The binder covered a mostly helical surface of a BetI-type transcriptional repressor C-terminal domain-containing protein from Microbacterium, where aliphatic and aromatic side chains lay among arginines and acidic residues. All structures and binding outcomes described here came from computation, not measurement.

The target sequence was: MTTAADDVLQLGIVERNLDRRELVRMFSIVSAEATDPGHEAHDWLRQRYARVIADYAGAIAADRAAGRIDPPVGDDTALAALVITGWEGVQIRWLADDSDPVAAMSLLLSSALRPRAA

The starting design, a 63-residue helical minibinder, was: MSKEQYEILKKQYKELKEELKELEKAFEKASDDEKLSFITEFNIFFYLFDYLNFAEFILKKYQ

This is the structural model for those sequences.
């Protein structure tokens, strides 16, 4: 029923995070610090990206196979990485200027995945 | 990190962990027919687990 292209999954993540502002903020700060290979969380960050991108790429592949999306990008892993990265950017902007992260995430998903009514 | 920020992070970590426990309890009690409707919720928590693991790391660091 609910799929990667369906707003419920990714909007649900963003909606739940509205109540966890400090958790999201600290996650964003430490993730940025952990880009340094010498940081104690560096391997955690690498493994996290590998895991969430692989999982979301699988969800994209399922939606594509079922005809629920028609993305212009054919590489499901690259598309998943774009969406995961965009999701994190949407949340950072919300933290910075109190923008509407649900609306921004909805625009990202519609643009990147091109969900089809068909 | 300030003392106030630490306490807020600790509270948010506990709330997220309790939300997962409640989801697992509801899934255990659900009929076989109802269990399929939990797929979306567990998928959401798959992505939120990174926040739990991260919060645990930070809370240990600043104990």
């Amino acid at each position: 029923m609910t799929t990667a292209a369906d707003d419920v999954l990714q909007l649900g993540i963003v909606e739940r995070n509205l109540d966890r502002r400090e958790l999201v903020r600290m996650f964003s700060i430490v993730s940025a610090e952990a880009t340094d290979p010498g940081h104690e969380a560096h391997d955690w960050l690498r493994q996290r990206y590998a895991r969430v991108i692989a999982d979301y790429a699988g969800a994209i592949a399922a939606d594509r196979a079922a005809g629920r999306i028609d993305p212009p990008v054919g590489d499901d892993t690259a598309l998943a990485a774009l969406v995961i990265t965009g999701w994190e950017g949407v949340q950072i902007r919300w933290l910075a200027d109190d923008s509407d992260p649900v609306a921004a995430m909805s625009l990202l998903l519609s643009s990147a995945l091109r969900p089809r009514a068909a | 990190m300030s003392k106030e920020q630490y306490e807020i992070l600790k509270k948010q970590y506990k709330e997220l962990k309790e939300e997962l426990k409640e989801l697992e309890k509801a899934f255990e009690k659900a009929s076989d027919d109802e269990k399929l409707s939990f797929i979306t919720e567990f998928n959401i928590f798959f992505y939120l687990f990174d926040y739990l693991n991260f919060a645990e790391f930070i809370l240990k660091k600043y104990q």

Each round altered the working design, the best obtained up to that point. Substitutions always refer to the binder.

In round 1, L48S ranked lower. Leucine in the third helix had rested against target R16, and the serine variant could not be placed reliably on the target. A small polar side chain probably removed useful hydrophobic bulk.

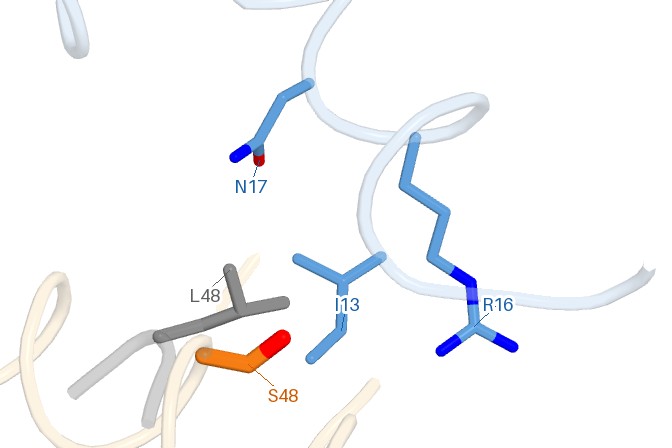
L48S near target I13, R16 and N17, with the old side chain in gray, the new one in orange and target residues in blue. Each close-up shows one of several predicted models, with close polar atoms joined by dashes; the description keeps to bonds found in a majority of the models.

Round 2 introduced D50K, which was computed to be unfavorable. The aspartate had formed salt bridges with target R48 and R51. Lysine put a positive charge at this basic site, and repulsion may explain why no dependable binding mode emerged.

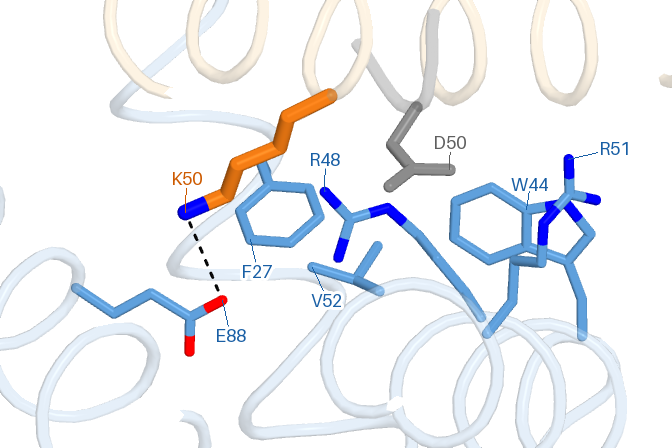
D50K beside target R48, R51 and neighboring residues.

In round 3, L16I with Y51W left the ranking about the same. Isoleucine in the first helix traded packing on target R20 for a marginal contact with target L23. Tryptophan kept tyrosine's contacts with target L23, V24 and F27, but lost target W87 and hydrogen bonded to target N17 instead of Q91. Gains and losses may have balanced as the binder shifted, and neither substitution was kept.

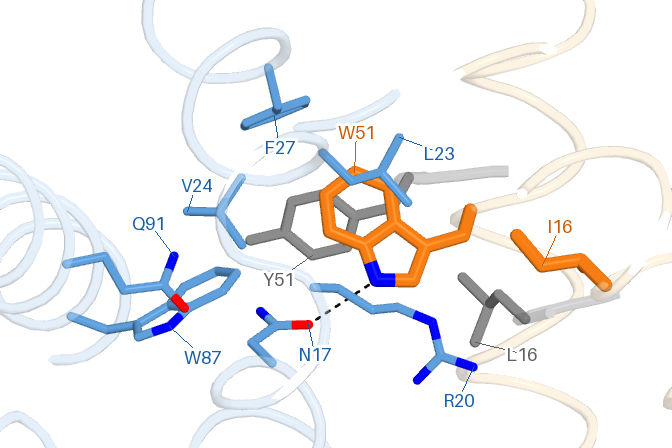
Y51W and L16I with target N17, R20, L23, V24, F27, W87 and Q91.

With L48I in round 4, the modelled interaction became much stronger. Isoleucine gave up leucine's contact with target R16 and found no steady partner. The binder moved, bringing its L9 onto target M26 and its F38 onto target A59 and A62, while its E41 lost a salt bridge to target R16. Given the serine result, this position seemed to need a hydrophobic side chain whose shape influenced binding indirectly. L48I entered the working design.

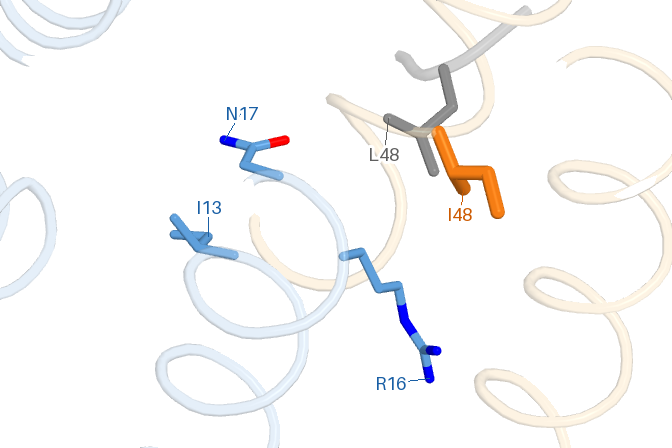
L48I near target I13, R16 and N17.

T40E, in round 5, made no appreciable difference to the ranking. Threonine had only grazed target A5, and glutamate made no lasting contact, so little was at stake locally. Binder N53 gained hydrogen bonds to target W44 and R51 without evident benefit, and threonine stayed.

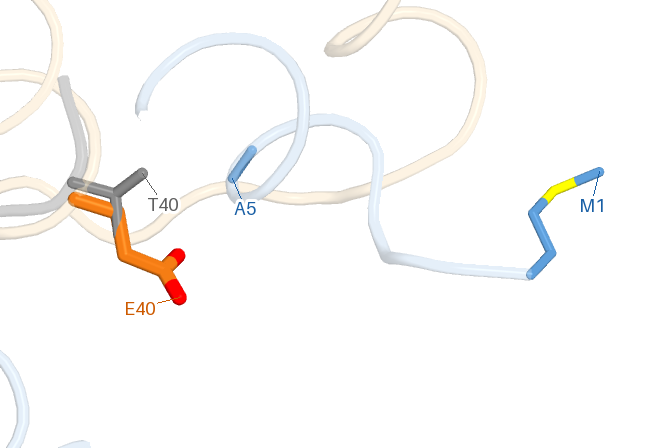
T40E near target M1 and A5.

In round 6, E19W was strongly disfavored by the calculation. Glutamate in the first helix had paired with target R20, whereas tryptophan lay against target I13 and R16. The binder shifted, and its F38 lost hold of target A59, A62 and D63. The new packing apparently could not compensate for these losses and the missing salt bridge.

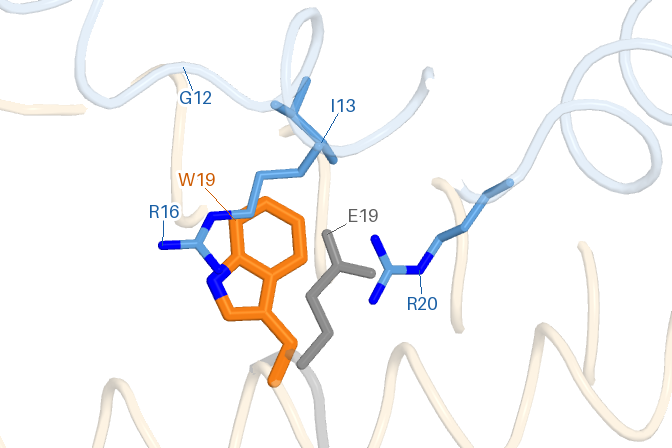
E19W with target G12, I13, R16 and R20.

Round 7 tested F57T, which was expected to hurt binding. Near the end of the third helix, phenylalanine had covered target A41 and W44, while threonine reached only the tryptophan. Reduced nonpolar coverage was the likely cost, despite new contacts elsewhere.

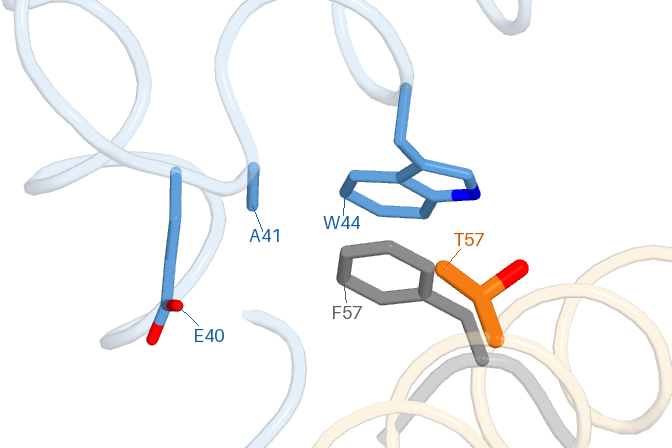
F57T with target E40, A41 and W44.

The pair Q12S and I39V ranked level with the working design in round 8. Glutamine had packed against target L23, but serine only brushed target R20 and L23. Valine, early in the third helix, lost target I69 yet preserved isoleucine's contacts with target Y56, A59, I60, D63 and L113. The shorter side chains appeared tolerable together but were not adopted.

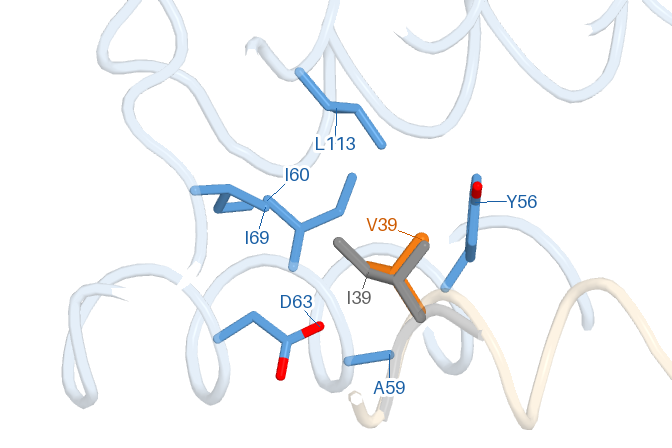
I39V among target Y56, A59, I60, D63, I69 and L113.

Round 9 combined A26V, L36N and T40Y, and the result was computed to be favorable. Valine, like alanine, scarcely reached target V8. In the second helix, position 36 exchanged packing on target A5 for a backbone hydrogen bond with target R68, while the new tyrosine settled against target A5. The binder repositioned, with its Q5 engaging target E22 and M26 and its I39 leaving target Y56. All three substitutions were carried forward, although their contributions could not be separated.

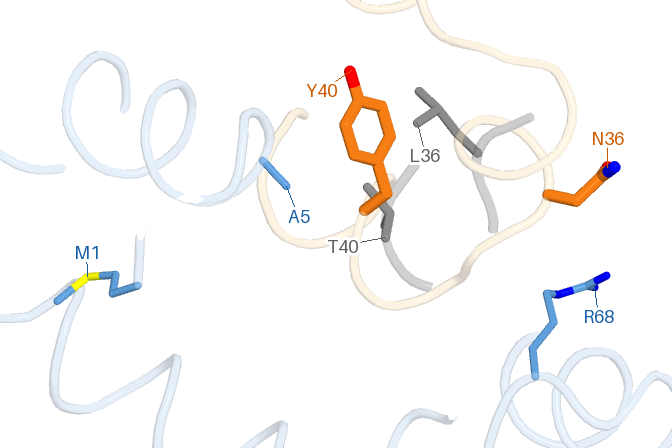
T40Y and L36N with target M1, A5 and R68.

In round 10, I39L ranked far lower. Isoleucine had by then been resting on target L113 and P115, and leucine kept the proline but touched target L109 instead of L113. Binder Q5, I8 and L9 also lost contacts, with target E22, D19 and L23 respectively. Because both isomers are hydrophobic, the penalty suggested that branching close to the backbone mattered here.

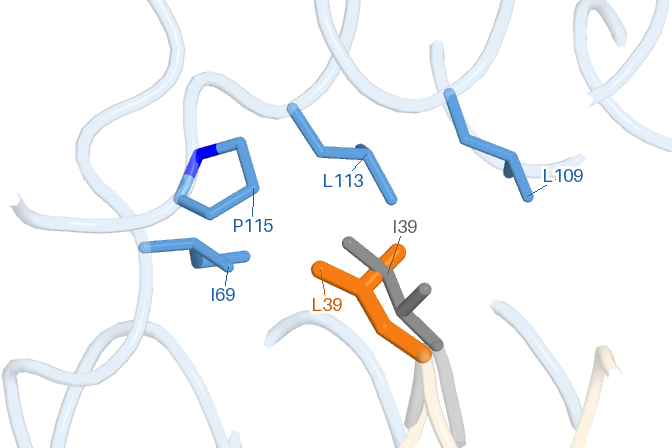
I39L with target I69, L109, L113 and P115.

The modelled interaction became much weaker with F38W in round 11. At the start of the third helix, phenylalanine had packed against target Y56, A59, I60 and L113. Tryptophan retained target L113 and the backbone hydrogen bond with target D63, but left the rest of that patch for target L109 and P115. The larger ring probably fitted the original site poorly.

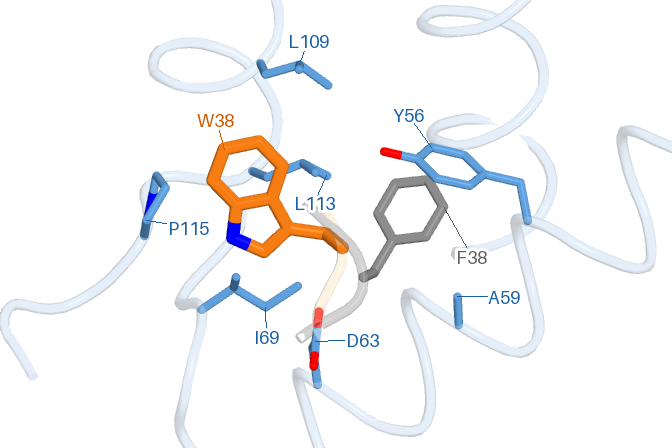
F38W with target Y56, A59, D63, L109, L113 and nearby residues.

In round 12, F38P with I39V was favored by the calculation. Proline kept only target A59. Valine moved off target L113 and P115 and largely took over phenylalanine's role, packing on target Y56, A59, I60 and D63 and making the backbone hydrogen bond with the aspartate. Binder S37 also hydrogen bonded to target D63. Proline often suits the first turn of a helix and may have helped seat its neighbor, but neither substitution was tested alone. Both joined the working design.

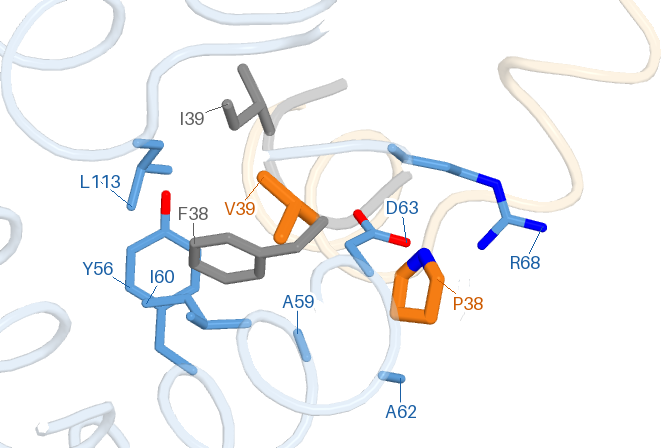
I39V and F38P with target Y56, A59, I60, D63 and nearby residues, the old binder laid onto the new pose.

K11P, V39N and F46V, tested together in round 13, were expected to hurt binding severely. Binder K11 had formed a salt bridge with target D19, binder V39 had covered the patch around target A59, and binder F46 had packed on target V52, I84 and W87. No reliable complex was obtained. A proline within the first helix, a polar amide on a largely nonpolar patch and the loss of an aromatic ring could each have contributed.

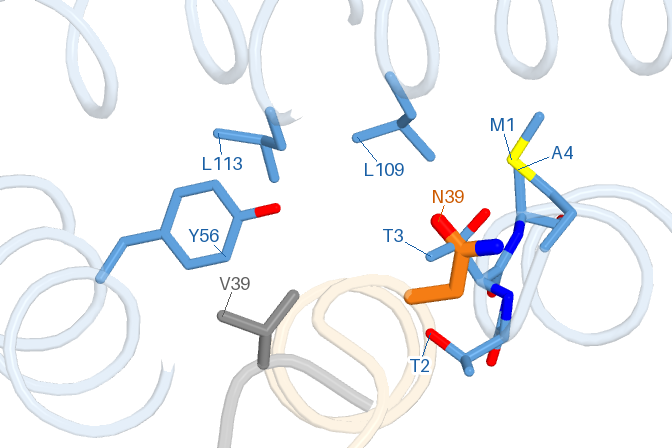
V39N with target Y56, L109, L113 and the N-terminal residues, the variant laid onto the earlier design's pose.

Round 14 introduced A55T, which ranked higher. Alanine in the third helix had no steady partner, and threonine only just reached target L23. Binder Q5 and L9 regained target E22 and L23 respectively, and binder Y47 gained target G12, while binder V39 lost target Y56. The faint direct contact hardly explained the gain, which may have come from these adjustments elsewhere. A55T was retained.

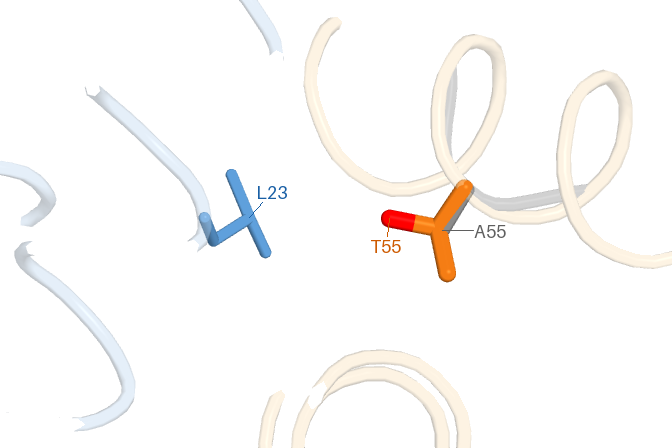
A55T beside target L23.

In round 15, Y47S, F54M and I58D were together computed to be highly unfavorable. Tyrosine had packed on target L9, L11, G12 and W87, phenylalanine had covered target M26, F27, V30 and W44, and isoleucine had skimmed target V30. The variant had no trustworthy placement. Removing both rings and adding a charge beside a nonpolar surface plausibly undermined the interface, though no single cause was isolated.

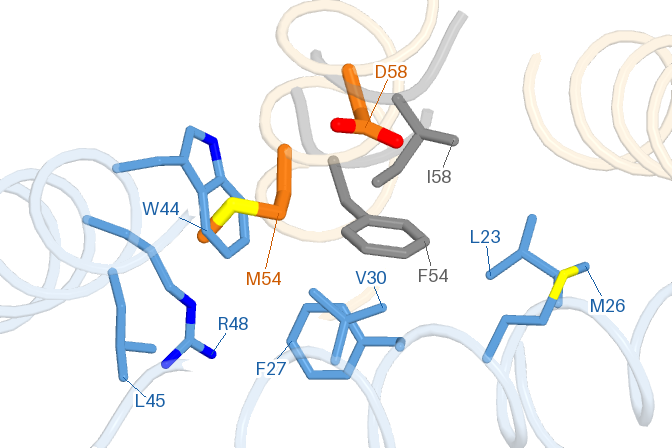
F54M and I58D with target M26, F27, V30, W44 and nearby residues, the variant laid onto the earlier design's pose.

Round 16 paired D33Y with F42E, and the variant ranked far lower. Aspartate in the second helix had been at the fringe of target R68 and A118, whereas phenylalanine had packed on target D55, Y56 and I84. Neither replacement held a steady contact. F42E seemed the likelier cause, since it removed packing and put a negative charge near target D55, but it was not tested separately.

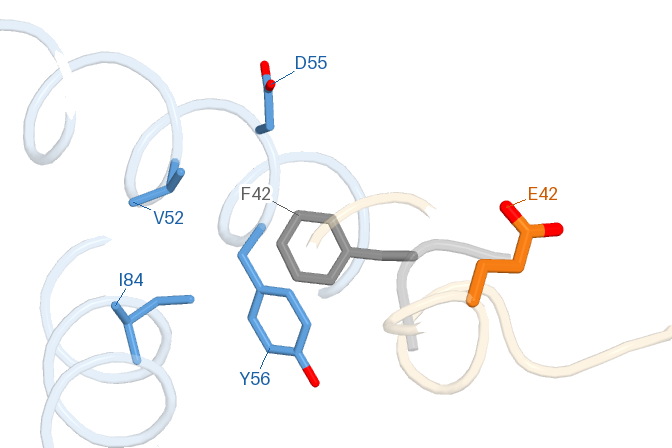
F42E with target V52, D55, Y56 and I84.

The best design overall came from round 14 and carried A26V, L36N, F38P, I39V, T40Y, L48I and A55T. It ranked far above the starting design, and its interface was predicted with confidence.

Its sequence was: MSKEQYEILKKQYKELKEELKELEKVFEKASDDEKNSPVYEFNIFFYIFDYLNFTEFILKKYQ

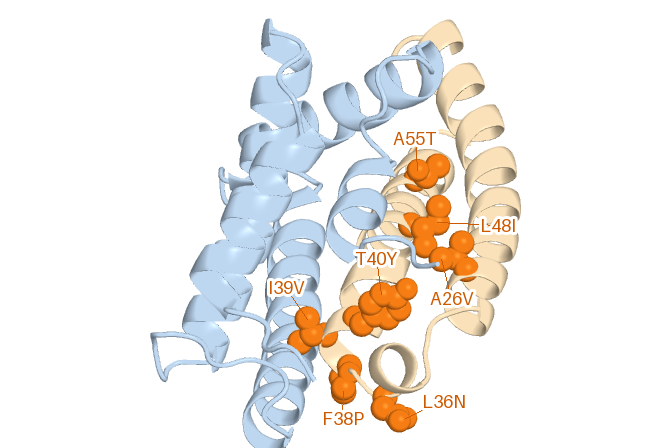
The whole final complex, with the target in pale blue, the binder in pale orange and side chains that differ from the start as orange spheres.

Overall, the predictions favored a third helix presenting large aromatic side chains to the target's nonpolar surface. Binder F42 and F46 covered the region around target I84, binder Y47 and Y51 flanked target W87, and binder F54 and F57 spanned target M26, F27, V30, A41 and W44. Of these, only F57 was tested alone, and tryptophan at 51 was tolerated alongside L16I. Acidic residues were preferred at binder positions 19 and 50, opposite target R20 and R48. Near target A59, I60 and D63, the calculation favored proline at binder position 38 together with a compact, β-branched valine at 39. It also favored isoleucine at 48 and threonine at 55, despite little direct contact. The changes to avoid, according to the predictions, were tryptophan at 19 or 38, leucine at 39, serine at 48, lysine at 50, and small or charged replacements for the interface aromatics.